# Designing a minibinder against the penicillinase repressor

The target, a bacterial penicillinase repressor: MPQLKESELEVLRILWEQGPQKPAEIQEQFAWIIENGTLRSVLRGLVESGHATREKQGKAYFYRASASKRNMLSKMFRRMADVFTGGSPAELITQLVQAEKLSPDEIEQLRQIAQDEPKRPKKKQRK

The starting binder, 75 residues long: SPERLRSMLRVAIAIYRVVMGSEISEENRVAIMALLFLLFSSLLDEAARDPDADPETVRRAEEYFAQVREFLRRQ

Here is the predicted structure of the unmutated complex.
Amino acid sequence: MPQLKESELEVLRILWEQGPQKPAEIQEQFAWIIENGTLRSVLRGLVESGHATREKQGKAYFYRASASKRNMLSKMFRRMADVFTGGSPAELITQLVQAEKLSPDEIEQLRQIAQDEPKRPKKKQRK
Amino acid sequence: SPERLRSMLRVAIAIYRVVMGSEISEENRVAIMALLFLLFSSLLDEAARDPDADPETVRRAEEYFAQVREFLRRQ
Repeated sequence: MPQLKESELEVLRILWEQGPQKPAEIQEQFAWIIENGTLRSVLRGLVESGHATREKQGKAYFYRASASKRNMLSKMFRRMADVFTGGSPAELITQLVQAEKLSPDEIEQLRQIAQDEPKRPKKKQRK
Repeated sequence: SPERLRSMLRVAIAIYRVVMGSEISEENRVAIMALLFLLFSSLLDEAARDPDADPETVRRAEEYFAQVREFLRRQ
């Protein structure tokens, strides 16, 4: 599994918050100073790995994140369940509740994240 | 929604504590911390736009986010 470094994650954060961006715009929004050449290398790596796509418009490339925040959150929970409990979202939720005393509403939020694709009608929280 | 935001920030904190308090492979720890970076950054950006966000929860989450960033820098 590709491991994303801090600079790659910062690019993805910017793209999720701002939508499609040119390299200069991304550079301006970095939380720290990044060299232009380093940023270009990061962007190339993100496109090659499939975490971003790019589209030429005029003489400039615009970059966009490939996956939604929701998809990444769901993947994180599935990865954690696999790692900590052998694939049990319920057991993962139990461990999280033990690590930080969570309210019933917080526990329900975790359950909704763990069950993005229900096979049967479920209790749902309206938003 | 400030309740949903507070809930998700506390979930992110719980995830950090489980990940850092467990004996798991370093590869898995790095992978999960990368995803946690994205979760904290998204939630804290949302909190910055919500005048009703719980200041105590936001402050705690910012401290944990700093720890996540430091961890990733050392990789």

The site was mostly helical. Its hydrophobic center included target L73, M76, M80, V83 and F84. On one side, target L9 and W16 lay among the charged E6, E10, R13 and E17. On the other, target L110 and I113 lay near the acidic E100 and E106.

The binder had three helices. Helix 1 ran from target E106 toward F84, helix 2 crossed the center and the region around target L9, and helix 3 added salt bridges. All structures and binding effects described here were computed, and experiments would be needed to confirm them.

Each mutant was made from the best design so far, called the reference, and compared with it. Residues belong to the binder unless marked as the target's.

## Helix 2 and the hydrophobic center

For F37W, the predicted change in binding was essentially none. F37, on helix 2, had rested against target L9. The larger tryptophan kept that contact, reached target E6 and E10, and formed a hydrogen bond with E6, as its ring NH allows. The added contacts brought no clear advantage, so the starting design remained the reference.

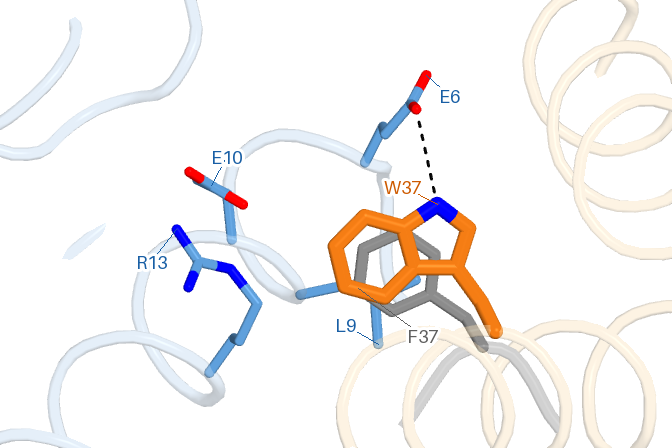
F37W beside target E6, L9, E10 and R13, with the old side chain in gray, the new one in orange and target residues in blue. Throughout, dashed lines are the polar contacts of just the one model drawn; the text follows the consensus of the predictions, so the two can differ.

The computed effect of S7K+A34W on binding was severely detrimental. S7 on helix 1 had touched target E106, and A34 on helix 2 had touched target L9. The mutant could not be placed reliably on the target. Tryptophan may have been too bulky for the alanine's space, but neither substitution was tested alone.

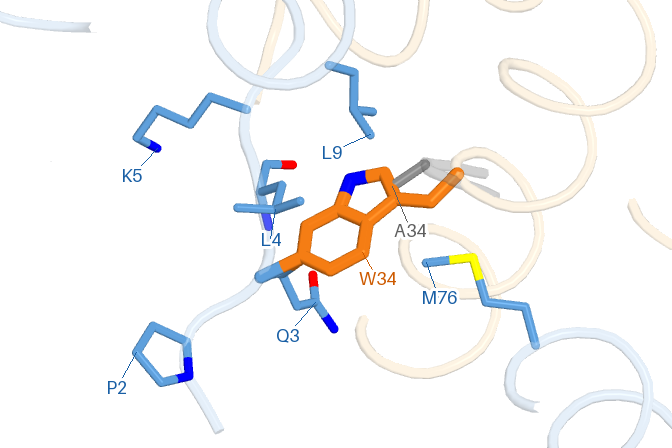
A34W with target Q3, L4, K5, L9 and M76.

For L35F+F37W, the predicted binding outlook was positive, and the pair became the reference. L35 had contacted target M76, whereas phenylalanine reached target L73 as well. W37 made the same contacts as in the single mutant. Since F37W alone had been neutral, the gain pointed to F35 covering more of the hydrophobic center, either independently or in cooperation with W37.

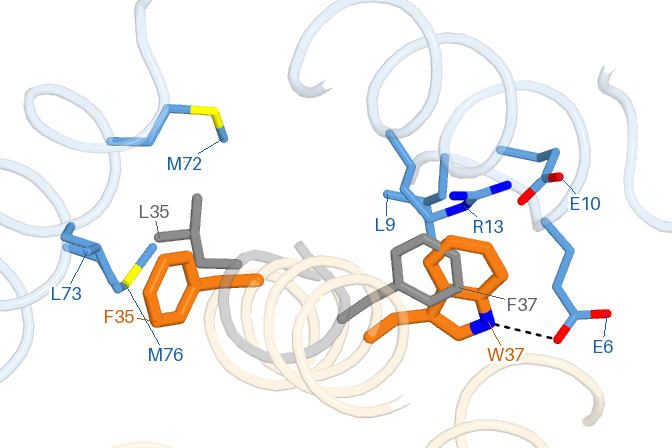
L35F+F37W with target E6, L9, E10, L73 and M76.

I32F gave an increase in predicted binding and was carried forward. I32, early in helix 2, had lain against target M76, M80 and F84. Phenylalanine retained these and added target R79 and V83, suggesting that a broad nonpolar ring filled this patch better than a smaller, branched side chain.

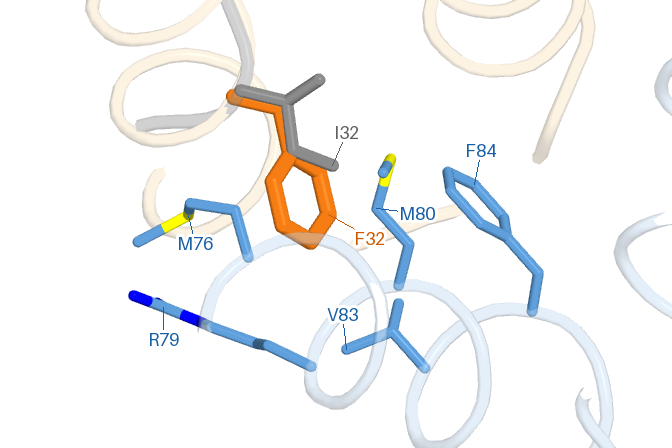
I32F among target M76, R79, M80, V83 and F84.

The modelled effect of W37L on binding was detrimental, so tryptophan stayed. Leucine made no stable contact where the indole had spanned target E6, L9 and E10, and the salt bridge from R69 to target E6 also disappeared. Hydrophobicity alone apparently did not suffice without the reach of an aromatic ring.

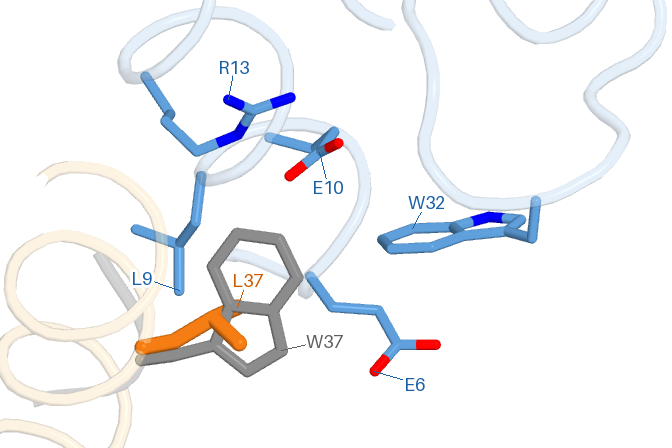
W37L with target E6, L9, E10, R13 and W32.

## The polar rim and its hydrophobic neighbors

With S42D, the computed outlook for binding was negative. S42 on helix 2 had hydrogen-bonded to target E17 and K69. Aspartate formed a salt bridge with the lysine but lost the bond to the glutamate. A hydroxyl can serve both partners, while a carboxylate was probably repelled by the acidic one.

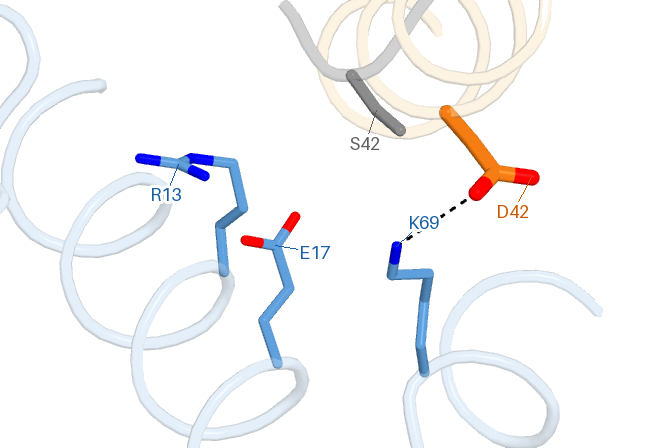
S42D near target R13, E17 and K69.

Predicted binding decreased with R17V+I24E. R17 on helix 1 had formed a salt bridge with target E100 and a hydrogen bond to the backbone of target A99, and valine kept only a packing contact with that alanine. In the loop, E24 still touched target V83 and F84, but it set a charge against nonpolar groups. Either change could have been responsible.

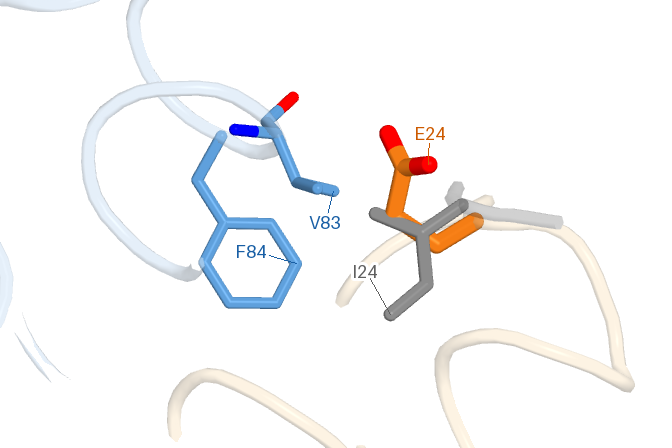
I24E beside target V83 and F84.

The effect of S41L on predicted binding was strongly detrimental. S41 on helix 2 had only grazed target R13. Leucine made fuller contact with it, but W37 lost its hydrogen bond and R69 its salt bridge to target E6. The extra bulk, one helical turn from W37, may have disturbed that neighboring arrangement.

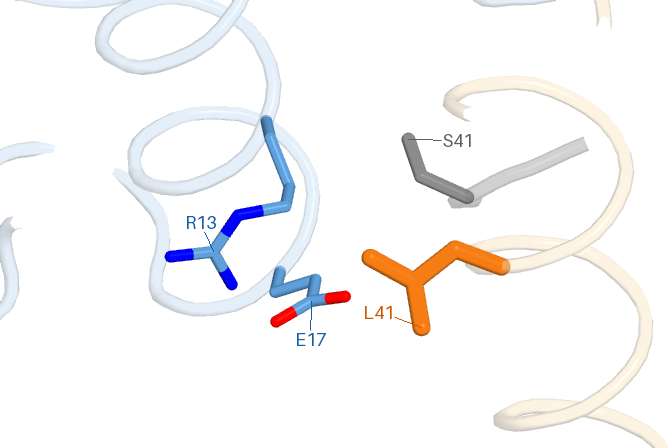
S41L with target R13 and E17.

For L38Y+L72Q, the modelled binding outlook was negative. L38 on helix 2 had nestled against target L9, R13 and W16. Tyrosine stayed on target W16 but shifted toward target L12, H51 and M72, and the hydrogen bond from W37 to target E6 was lost. On helix 3, L72Q removed a marginal contact with target L9. The ring may have fitted poorly, although the glutamine could also have contributed.

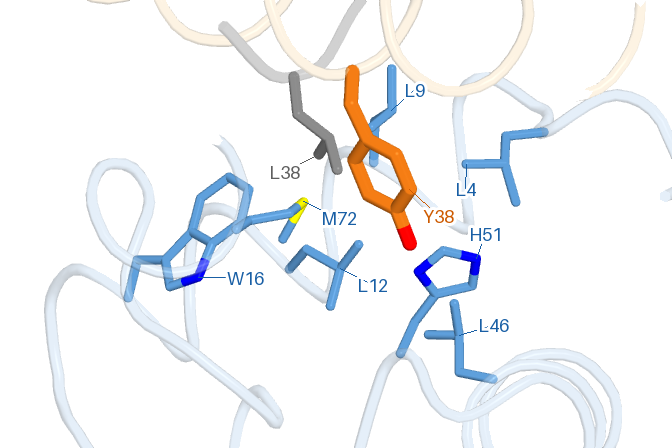
L38Y among target L9, L12, W16, H51 and M72.

## The patch around target V83 and F84

The computed change in binding for N28Q was a decrease. N28, near the start of helix 2, had hydrogen-bonded to target R79 and touched target V83. Glutamine kept only the latter contact. It offers the same amide one methylene farther out, which probably spoiled the geometry of the bond.

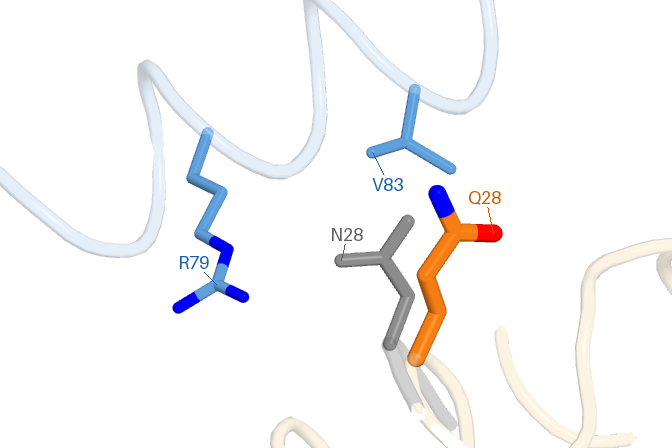
N28Q beside target R79 and V83.

F32Y had a sharply detrimental effect on predicted binding. Tyrosine retained target M76, R79, M80 and F84 and lost only target V83, a small difference for so large a penalty. A plausible cause was the cost of moving a hydroxyl out of water and into a nonpolar patch with no hydrogen-bond partner.

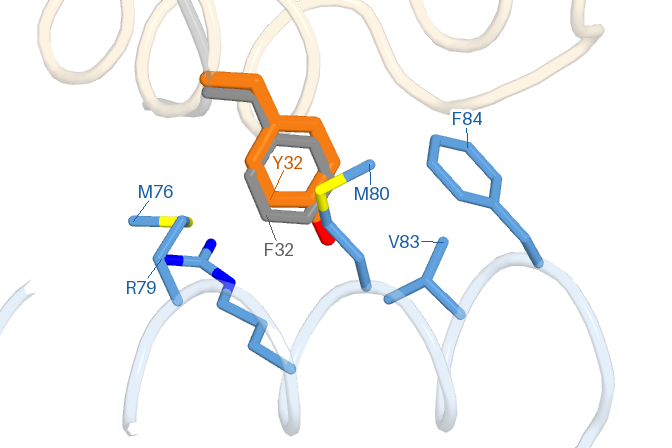
F32Y among target M76, R79, M80, V83 and F84.

The predicted binding outlook for V18S+S41A was positive, and both substitutions entered the reference. V18 on helix 1 had contacted target F84, Q95 and L96, whereas serine only brushed target F84 and L96. A41, like the serine before it, scarcely reached target R13. Elsewhere, F35 gained target F77 and M80, while R10 lost its salt bridge to target E100. Smaller side chains may have let the binder settle differently against the center, but the gain could not be assigned to either one.

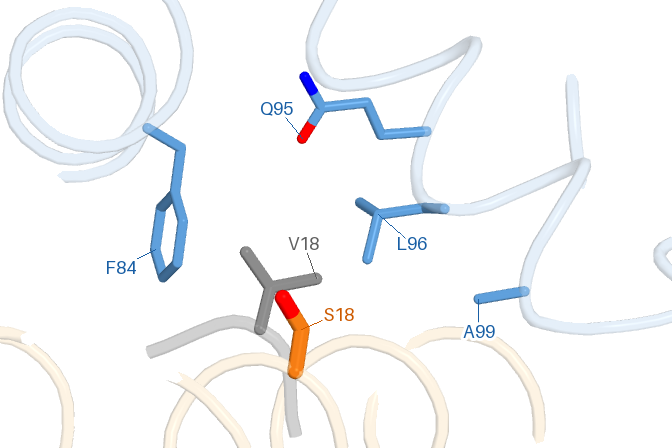
V18S with target F84, Q95, L96 and A99.

## Helix 3 and the flanks of the site

Q67K brought an increase in computed binding and was kept. Neither glutamine nor lysine at this helix 3 position made a lasting contact with the target. Elsewhere, S7 regained target E106 and V19 reached target M80, while I15 lost target L96. These scattered shifts did not clearly explain the improvement.

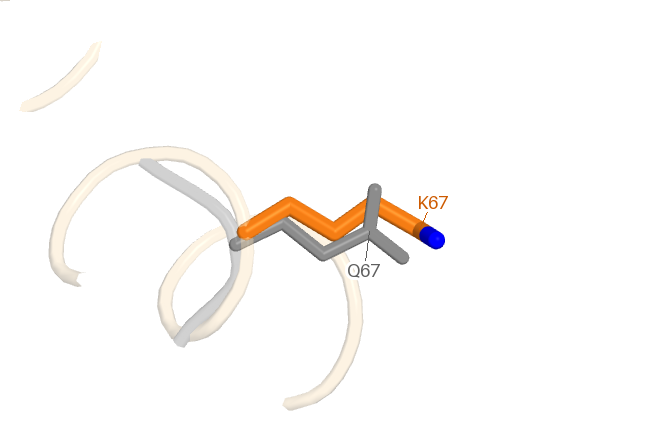
Q67K, with no target residue near enough to be drawn.

The predicted effect of V11M+W37S on binding was severely detrimental. V11 on helix 1 had sat against target E106 and L110, and W37 had covered target E6, L9, E10 and R13. No dependable binding mode emerged for the mutant. Losing the ring was a likely contributor, given the result with W37L, but the longer methionine could have added to the damage.

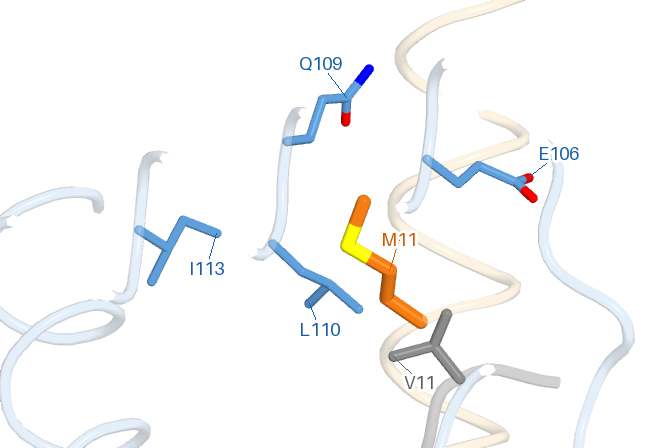
V11M with target E106, Q109, L110 and I113.

For I24M+L38Y, the computed binding outlook was strongly negative. M24 preserved the loop's contacts with target V83 and F84. Y38 kept target W16 but exchanged target L9, L73 and M76 for target R13, M72 and a hydrogen bond to E17. D45 also lost its salt bridge to target R13. Both mutants containing L38Y had thus fared worse, which suggested that leucine fitted better, although tyrosine was never tested alone.

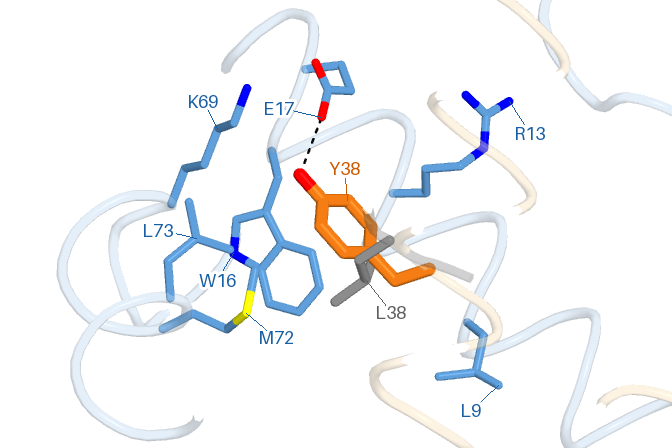
L38Y among target L9, R13, W16, E17, M72 and L73.

The modelled change in binding for V11T was a decrease. Threonine, similar in shape to valine, stayed against target L110 and gained a hydrogen bond to target Q109, but no longer touched target E106. The adjacent R10 lost its hydrogen bond to the backbone of target E100. The new polar contact apparently did not repay these losses.

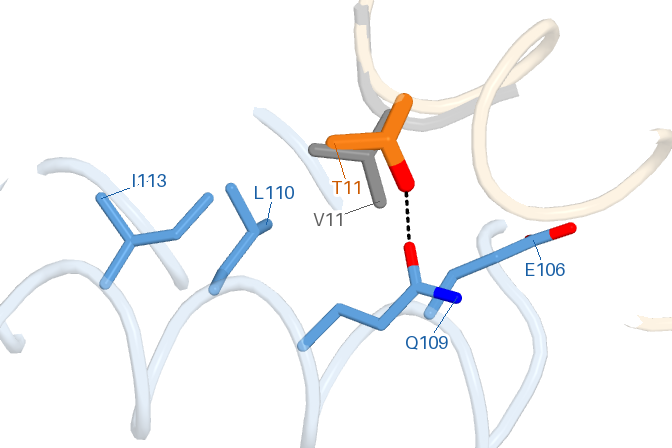
V11T beside target E106, Q109, L110 and I113.

The effect of W37Y+D45L on predicted binding was heavily detrimental. Y37 kept target L9 and hydrogen-bonded to target E10, but gave up target E6 and R13. Farther along helix 2, L45 still touched target E17 and removed the aspartate's like-charge repulsion with it, at the price of the salt bridge to target R13. Both substitutions therefore removed contacts that may have mattered.

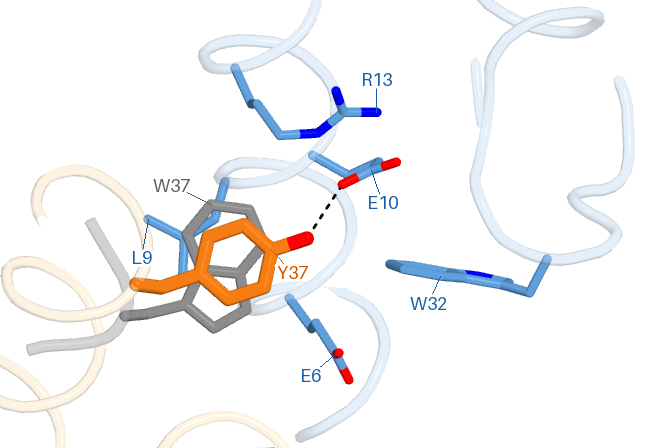
W37Y, from the double mutant, with target E6, L9, E10, R13 and W32.

With L39N, the expected outlook for binding was very poor. L39 on helix 2 had lain against both target L73 and I113. Asparagine hardly reached the former and lost the latter, and F35 also lost target I113. A polar amide was presumably a poor replacement for leucine between these hydrophobic side chains.

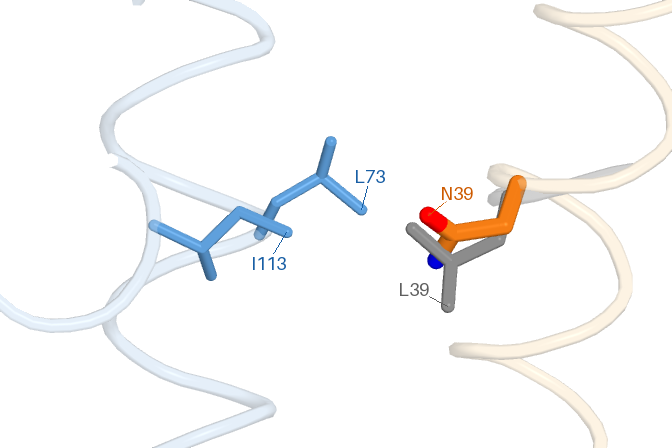
L39N with target L73 and I113.

W37Y alone produced a decrease in predicted binding. Tyrosine lay against target L9 and E10 and hydrogen-bonded to that glutamate, but lacked tryptophan's contacts with target E6 and R13. Since phenylalanine had earlier matched tryptophan, the hydroxyl's placement may have mattered as well as ring size. The loss was smaller than with W37Y+D45L, implying that D45L had done additional harm in that pair.

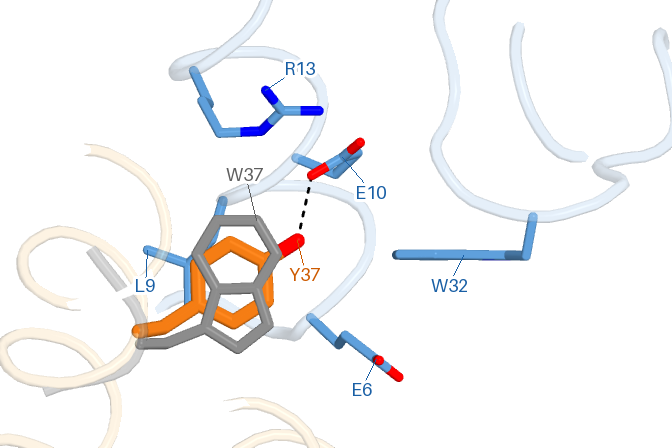
W37Y as a single substitution, with target E6, L9, E10, R13 and W32.

## The whole interface

The best design carried V18S+I32F+L35F+F37W+S41A+Q67K. It was predicted to bind far better than the starting design, and its interface was modelled with confidence.

Its sequence: SPERLRSMLRVAIAIYRSVMGSEISEENRVAFMAFLWLLFASLLDEAARDPDADPETVRRAEEYFAKVREFLRRQ

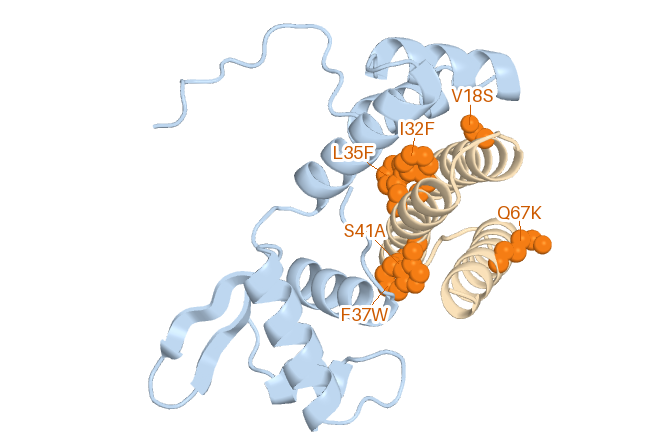
The final complex, with the target in pale blue, the binder in pale orange and the side chains that differ from the start as orange spheres.

The predictions favored an interface carried by hydrophobic side chains on helix 2. Phenylalanine suited position 32, against target M80, V83 and F84, and position 35, against target L73, M76 and F77. Leucine suited position 39 and probably 38. At position 37, tryptophan did better than leucine or tyrosine, although it had only equalled phenylalanine in the starting design.

Around that core, the predictions favored valine at 11, asparagine at 28, a small residue at 41, serine at 42 and probably aspartate at 45. Lysine at 67 helped for no evident reason, and serine at 18 was supported only together with alanine at 41. They disfavored bulk at 41, a negative charge at 42 and polar groups at 11, 32 or 39. A new hydrogen bond or salt bridge was not enough to improve predicted binding, and the most readily explained gains came from fuller nonpolar coverage of the target's center.